Our target is a Tsi6 domain-containing protein from Nitrospirillum: MSDDDDVHEGVIVPDLIRDALARCRRLREQWPDIATFASVHRQLDYLLKVATDPVADRSRLTDIVIGVQAAREVETIDPDLADLLHTINAWANAWAERLATLK

We start from this 91-residue minibinder: MSLKEEVKEKSIKSIKKFLKENKERLDDFLKENVDNLDIELLKEEQKEKGNFIYFEFVFAVKNKKGKEFFVLSEAEVDKKTKKLRKIKFLV

Backbone model:
């Protein structure tokens, strides 16, 4: 049908991760004593490498907890960053599941 | 042709279109062969929620050098009309 409203929403994961890193850097400047933001930053650095390097070490994808950190400690401070972290964590989980089935 | 196969084919078409339209935003190994990417369905799940059927796909996308990455997609289909309403995907 010609008026079918197909909405195609593609997201480029490295761009999401870069946006999250930029927000996380600002939070670290504002609250340098909150260890969670440093932890999130390190995990995002790893995930960016996974997303951009086809030979990156993917064995640590199961260690990613940024979704939990988003819900517990980020959502009340920067809800936009929390949304990014949830999306990125879902992506990381899907990769981890796929890699486990490839063995 | 089954509903799943129709949705799969439309999802692959949409992913290819998105990659071609956004070539300059892609990482280097994808850019080289955006027109020649081999896309294969690796995993599928089907869920129903309310008036919609959701097809959740994992696609492998391979360039000519054999390097691959994965695209996760979700297609929402109206249960009554069987029409595809939207596709969301992560590249």
């Amino acid at each position: 049908m010609s008026d079918d409203d197909d909405v195609h929403e593609g997201v480029i994961v490295p761009d999401l991760i870069r946006d999250a890193l930029a927000r996380c850097r600002r939070l670290r400047e504002q609250w340098p004593d909150i260890a969670t933001f440093a932890s999130v930053h390190r995990q995002l650095d790893y995930l960016l490498k996974v997303a951009t390097d086809p030979v990156a070490d993917r064995s640590r994808l199961t260690d990613i907890v940024i979704g939990v950190q988003a819900a517990r400690e980020v959502e009340t401070i920067d809800p936009d960053l929390a949304d990014l972290l949830h999306t990125i964590n879902a992506w990381a989980n899907a990769w981890a599941e796929r890699l486990a089935t490839l063995k | 042709m089954s509903l799943k196969e129709e949705v799969k084919e439309k999802s692959i078409k949409s992913i290819k279109k998105f990659l071609k339209e956004n070539k300059e935003r892609l990482d280097d190994f994808l850019k080289e062969n955006v027109d020649n990417l081999d896309i294969e369905l690796l995993k599928e799940e089907q869920k129903e929620k309310g008036n919609f059927i959701y097809f959740e796909f994992v696609f492998a996308v391979k360039n000519k050098k054999g390097k691959e990455f994965f695209v996760l997609s979700e297609a929402e289909v109206d249960k009554k009309t069987k029409k595809l309403r939207k596709i969301k995907f992560l590249v």

The site has two main parts. One is the target strand from His8 to Ile12, which pairs with the binder's fourth strand. The other is a helical face bearing target Trp91, Ala94, Trp95 and Arg98. Target Thr52 and Pro54 form an additional patch. Every structure here, and every verdict on whether a mutation helps, hurts or preserves binding, is computed rather than measured.

## Candidate 1

We begin with Phe70Leu, on the binder's third strand, where phenylalanine rests against target Trp95 and Arg98. This binder is predicted to bind far more strongly than the starting design. Leucine keeps both contacts and adds target Ala94, so a smaller, branched hydrophobe probably fits this helix better. It becomes the running best.

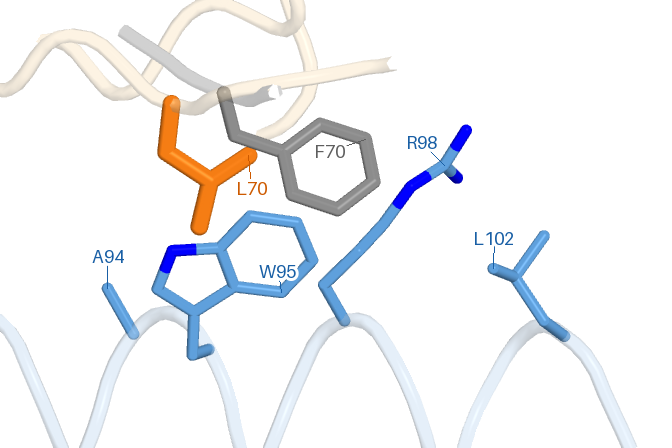
Phe70Leu beside target Ala94, Trp95 and Arg98, with the old side chain gray, the new one orange and target residues blue. These views use one predicted model apiece and draw its polar contacts as dashes; the text goes by what most predictions agree on, which may be fewer bonds.

## Candidate 2

Lys88Asn changes a fourth-strand lysine lying against target Glu9. With it in place, the binder roughly matches the running best in the prediction. Asparagine only grazes Glu9, suggesting that this contact matters little. We keep lysine.

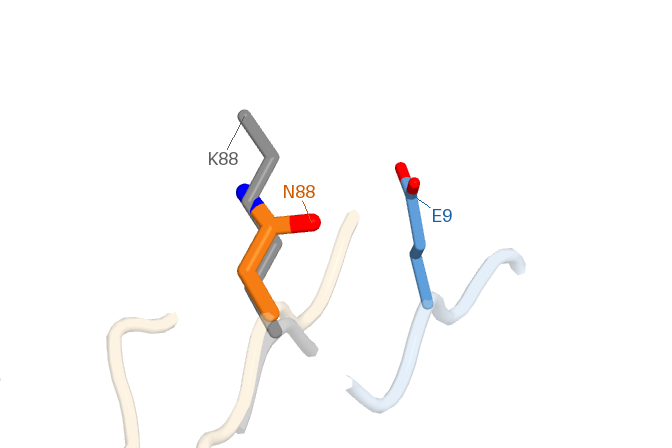
Lys88Asn beside target Glu9.

## Candidate 3

Now take Glu68Trp, Leu70Tyr and Phe89Asn. Glu68 forms a salt bridge with target Arg98, Leu70 sits on the target helix, and Phe89 touches target His8 and Gly10. Once these are introduced, the modelled interaction weakens sharply. The binder shifts, the bridge disappears, Tyr70 misses target Ala94, and Asn89 keeps only backbone hydrogen bonds. Any of these could contribute.

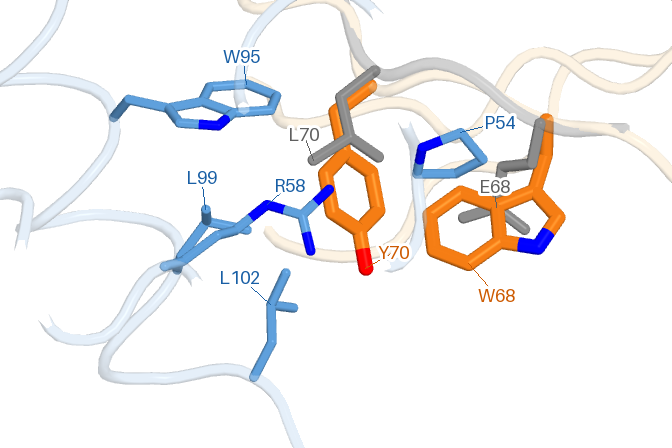
Leu70Tyr and Glu68Trp near target Pro54, Trp95 and Leu99, with the old binder overlaid on the new pose.

## Candidate 4

Next come Ser14Gln, Phe69Leu and Leu70His, whose original residues touch target His8, skim Trp95 and cover Ala94, Trp95 and Arg98, respectively. The binder with these mutations is expected to underperform the running best badly. Gln14 hydrogen-bonds to target His8 and Leu69 reaches Thr52 and Pro54, but in the shifted pose His70 touches only Leu99. Losing leucine's nonpolar fit is a plausible cause.

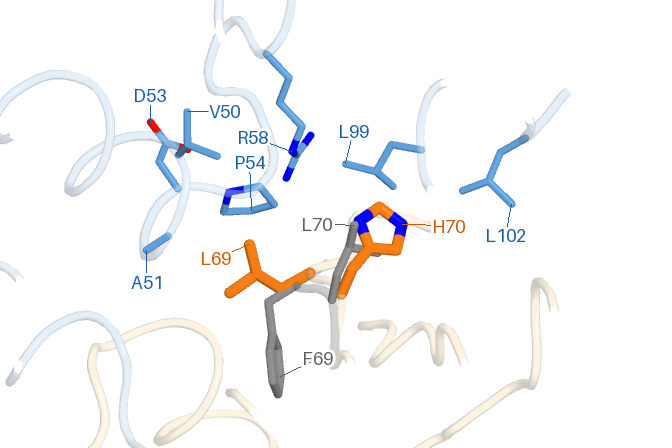
Leu70His and Phe69Leu near target Pro54 and Leu99, with the old binder overlaid on the new pose.

## Candidate 5

Lys17Arg changes a first-helix residue touching target His8, while Glu68Trp replaces the partner of target Arg98. Compared with the running best, this binder shows a loss of predicted affinity. Arg17 hardly reaches His8, while Trp68 spreads across target Trp95, Arg98, Leu99 and Leu102. That extra packing may not repay the lost charge pair.

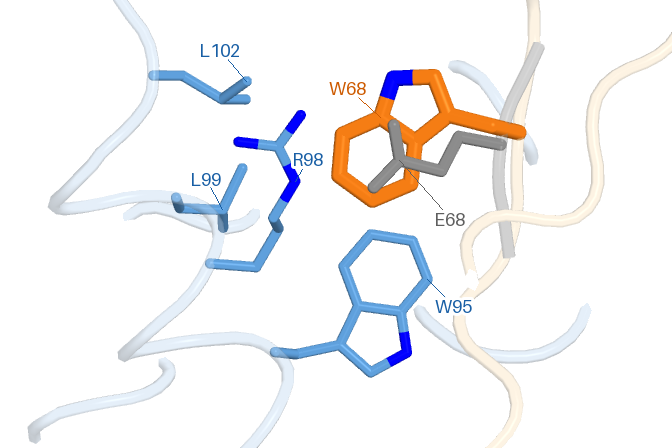
Glu68Trp beside target Trp95, Arg98, Leu99 and Leu102.

## Candidate 6

We evaluate Lys13Ile and Leu70Lys, replacing a salt-bridge partner of target Asp3 and the leucine on the target helix. Computed binding is much weaker than for the running best. Ile13 has no lasting contact, and Lys70 retains only target Trp95. A positive charge probably suits this greasy patch beside Arg98 poorly, though the lost bridge could also matter.

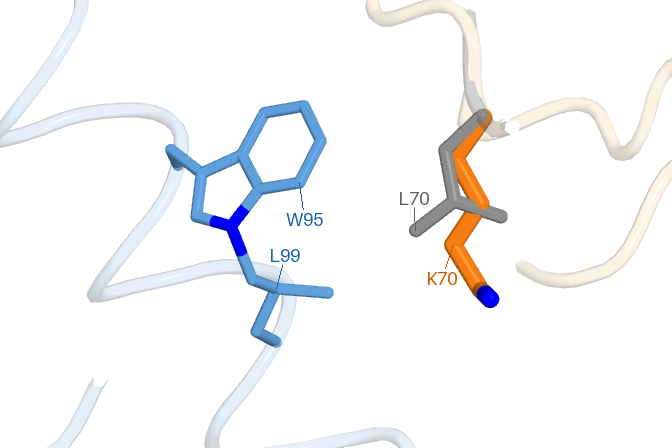
Leu70Lys near target Trp95 and Leu99, with the old binder overlaid on the new pose.

## Candidate 7

Lys86Tyr, Phe89Tyr and Val91Gly all lie on the fourth strand. The old residues touch target Val7, cover His8 and Gly10, and pair with Val11 and Val13, respectively. With these in place, the binder is predicted to underperform the running best. Backbone pairing survives, but Tyr89 trades target His8 for Glu9. Glycine may also loosen the strand's end.

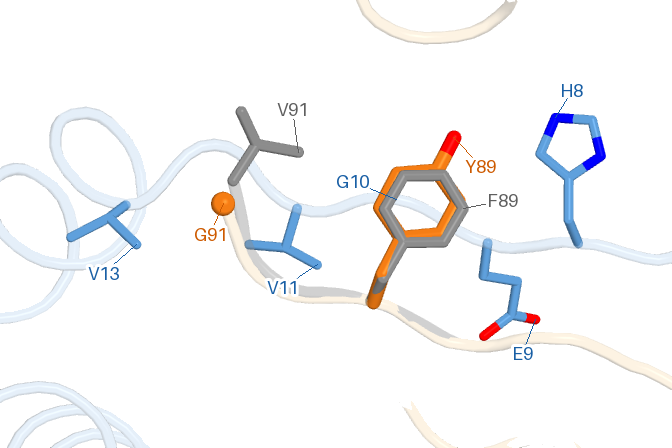
Phe89Tyr and Val91Gly along target His8 to Val11 and Val13.

## Candidate 8

Leu70Gln and Lys88Ser alter the residues facing the target helix and target Glu9. Once they are introduced, the predicted interaction weakens greatly, and the binder cannot be placed reliably. Since position 88 tolerated asparagine, suspicion falls on putting a polar amide at 70.

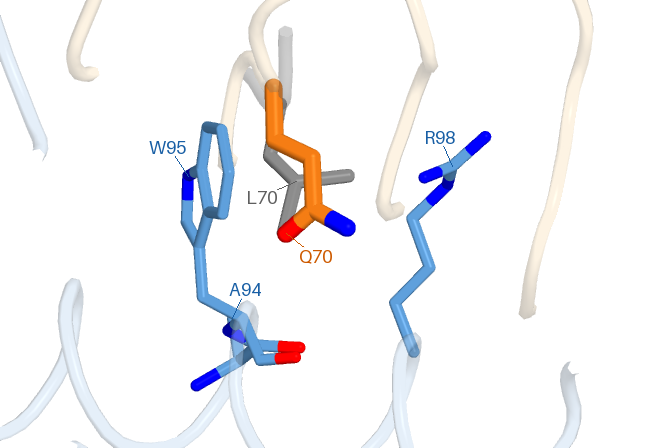
Leu70Gln with target Ala94, Trp95 and Arg98.

## Candidate 9

Consider Glu40Tyr and Leu72Val. Glu40 has no consistent target contact, while Leu72 lies on target Trp91 and Ala94. The binder with this pair falls behind the running best in the calculation. Tyr40 merely brushes target Arg98, and Val72 loses Ala94, perhaps because it is too short to span the patch.

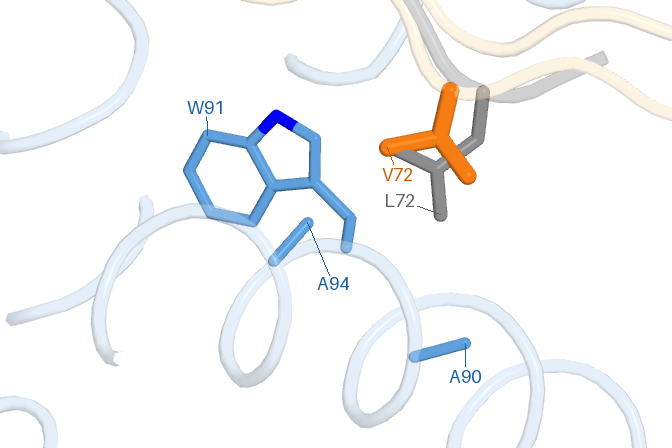
Leu72Val beside target Ala90, Trp91 and Ala94.

## Candidate 10

Lys86Ile and Leu90Ile change fourth-strand residues, the first touching target Val7 and the second Val11 and Thr87. Relative to the running best, this binder gains predicted affinity. Ile86 adds target Glu9, while Ile90 meets target Val13, Leu16, Thr87 and Trp91. Isoleucine's preference for strands and its broader packing may both help. We carry the pair forward.

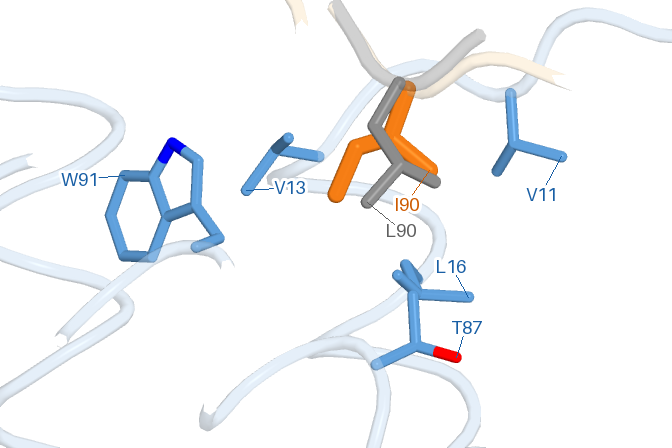
Leu90Ile among target Val11, Val13, Leu16, Thr87 and Trp91.

## Candidate 11

We evaluate Ile87Leu, where the binder's backbone hydrogen-bonds to target Val7 and Glu9. This binder is expected to bind more weakly than the running best. The bond to Val7 goes, as does packing by binder Ile86 on Glu9 and Phe89 on Gly10. Isoleucine, branched close to the backbone, probably holds this strand in shape better.

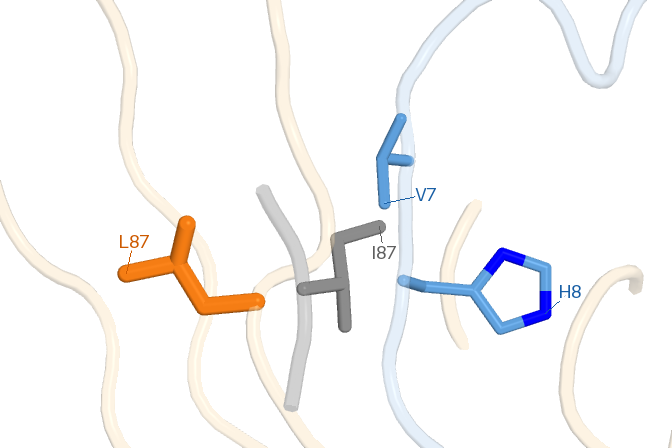
Ile87Leu beside target Val7 and His8.

## Candidate 12

Here we have Val58Ala, Glu68Gln and Val91Ile. The original residues skim target Ala94, bridge to Arg98 and pair with Val11 and Val13, respectively. With these in place, the modelled binder trails the running best by a wide margin. Ala58 loses touch, Ile91 keeps the pairing, and Gln68 offers Arg98 only a hydrogen bond. The missing charge may matter, although binder Glu40 now supplies a bridge.

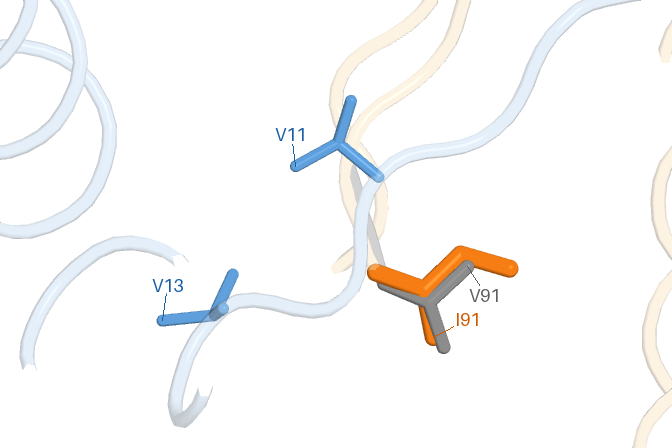
Val91Ile beside target Val11 and Val13.

## Candidate 13

Val91Ala shortens the binder's terminal residue, whose backbone bonds to target Val11 and Val13. Once it is introduced, the computed interaction is essentially unchanged. Both bonds persist, suggesting that the backbone does the work here. Valine stays in the running best.

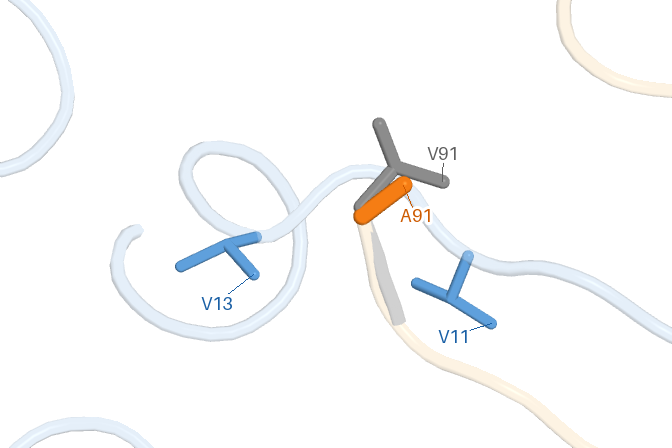
Val91Ala beside target Val11 and Val13.

## Candidate 14

Lys10Glu and Glu68Arg reverse two charges, one loosely near target Asp3 and Asp6, the other paired with target Arg98. The binder with both is predicted to fall far below the running best. No trustworthy pose emerges, but each mutation would bring like charges together, so repulsion is a reasonable guess.

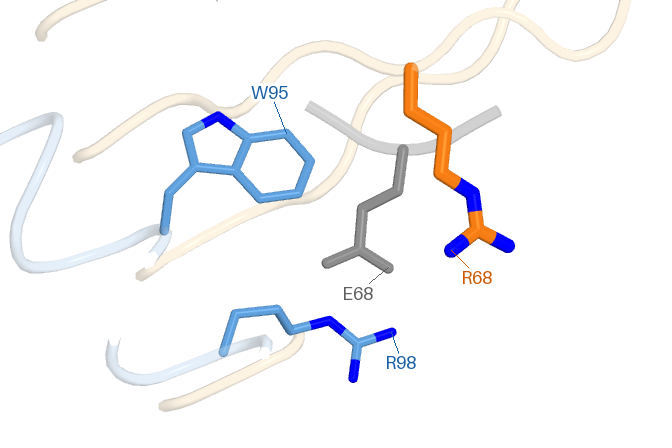
Glu68Arg with target Trp95 and Arg98.

## Candidate 15

Now Glu68Trp accompanies Ile90Asp, changing the partner of target Arg98 and the residue nestled among target Val13, Leu16, Thr87 and Trp91. Against the running best, predicted affinity drops steeply. The binder's placement is again uncertain. Burying a carboxylate among mostly nonpolar groups would be costly, on top of losing the salt bridge.

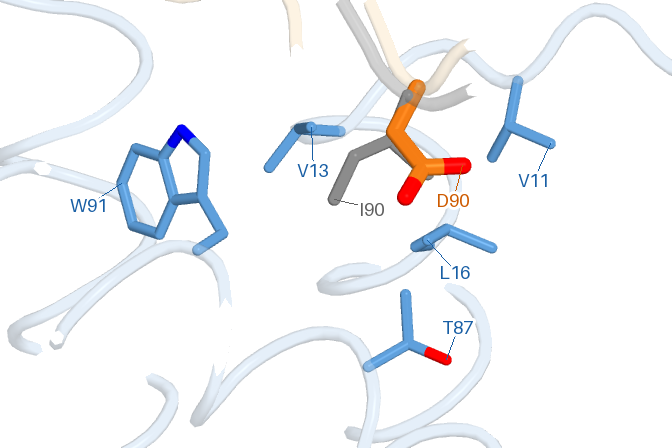
Ile90Asp with target Val11, Val13, Leu16, Thr87 and Trp91.

## Candidate 16

We evaluate Phe29Tyr and Phe69His. Phe29, on the binder's second helix, currently has no stable target contact, and Phe69 just grazes target Trp95. This binder is predicted to bind more strongly than the running best. Tyr29 settles against target Ile12 and Pro14, while His69 remains marginal. The new ring contact may explain the gain, and both mutations go forward.

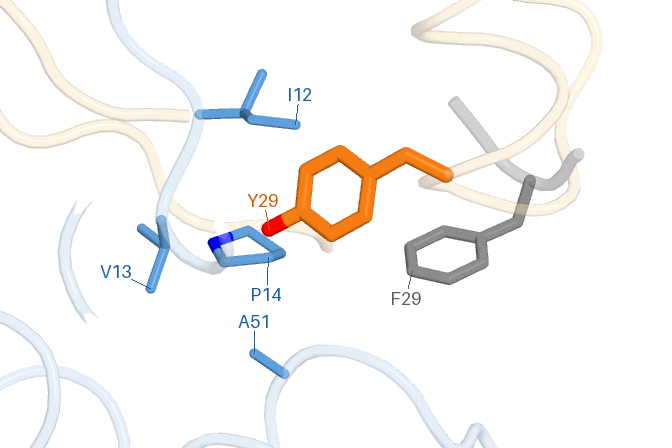
Phe29Tyr near target Ile12 and Pro14, with the old binder overlaid on the new pose.

## Candidate 17

Next are Asp27Pro, His69Tyr and Val91Ala. Loop residue Asp27 has no regular partner, His69 skims target Trp95, and Val91 pairs with the target strand. With these in place, the binder outperforms the running best in the prediction. The pose shifts, with Pro27 against target Pro14 and Thr52, and Tyr69 against target Ala51 and Trp91. Val91Ala alone was neutral earlier, so the added packing is the likelier source. We keep all three.

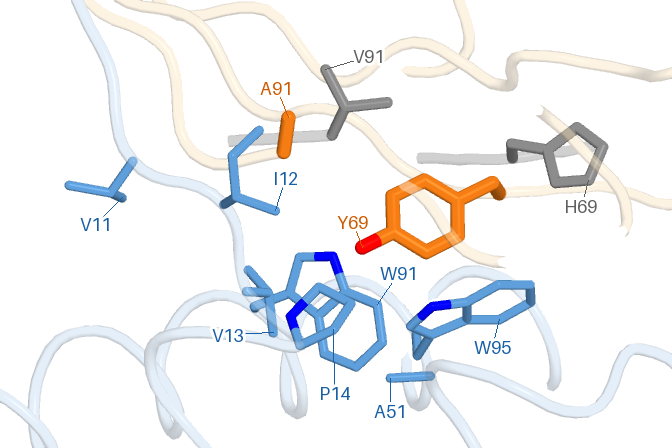
Val91Ala and His69Tyr near target Val11, Val13, Ala51 and Trp91.

## Candidate 18

Tyr29Gln and Val58Leu replace a ring now lying on target Thr52 and Pro54 and a valine at the fringe of target Ala94. Once they are introduced, the modelled interaction weakens substantially. Gln29 keeps only Pro54, Leu58 gains nothing, and binder Tyr69 loses target Ala51. The ring may have steadied this region, though a larger residue at 58 could also disturb it.

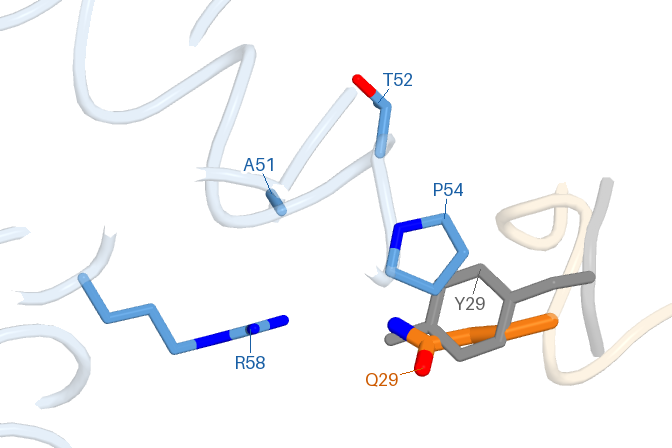
Tyr29Gln near target Ala51, Thr52 and Pro54.

## Candidate 19

Take Lys43Tyr, Glu68Asn and Leu72Tyr. Lys43 and Glu68 form salt bridges with target Glu97 and Arg98, and Leu72 covers target Ala90, Trp91 and Ala94. The binder with these mutations is expected to underperform the running best severely. Tyr43 and Asn68 touch target Arg98 and Leu102, respectively, but both bridges vanish and Tyr72 loses its hold. The losses probably compound.

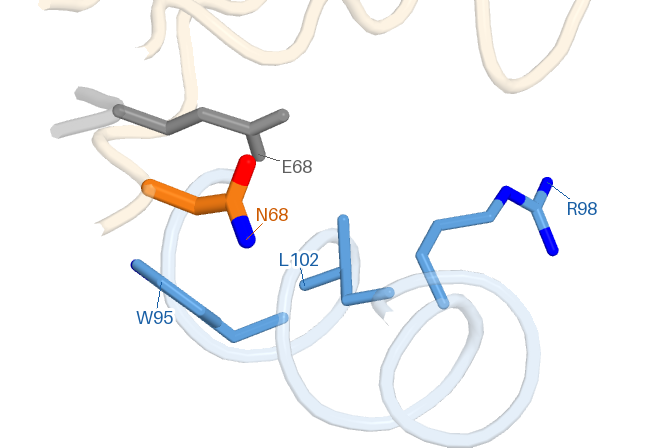
Glu68Asn near target Trp95, Arg98 and Leu102.

## What this target wants

The overall best is candidate 17, with a confidently modelled interface and far stronger predicted binding than the start: MSLKEEVKEKSIKSIKKFLKENKERLPDYLKENVDNLDIELLKEEQKEKGNFIYFEFVFAVKNKKGKEYLVLSEAEVDKKTKKLRIIKFIA

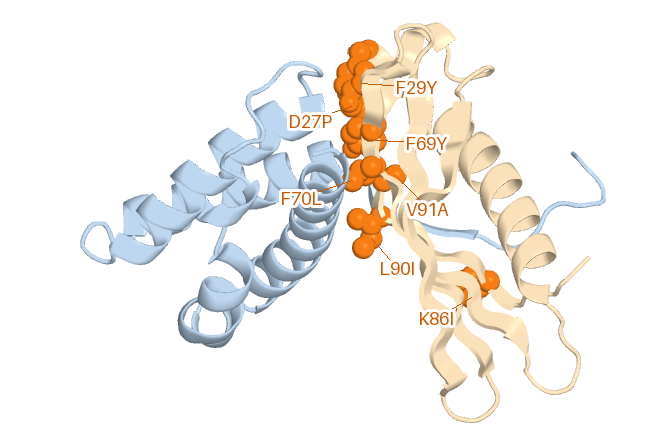
The final complex, with the target pale blue, the binder pale orange and side chains that differ from the start as orange spheres.

The predictions favor a binder strand that pairs with target Val7 to Val13 through binder positions 87, 89 and 91. They favor isoleucine at 87, and at 86 and 90 as a pair, while 88 tolerates asparagine and 91 alanine.

On the target helix, they favor leucines at binder positions 70 and 72, with Glu68 and Lys43 complementing target Arg98 and Glu97. Around target Pro14, Ala51, Thr52 and Pro54, they favor the binder rings Pro27, Tyr29 and Tyr69.

They disfavor aromatic or polar residues at 70, a charge at 90, and replacing Glu68. Most of these preferences come from combined mutations, so the clearest individual lessons are leucine over phenylalanine at 70 and isoleucine over leucine at 87.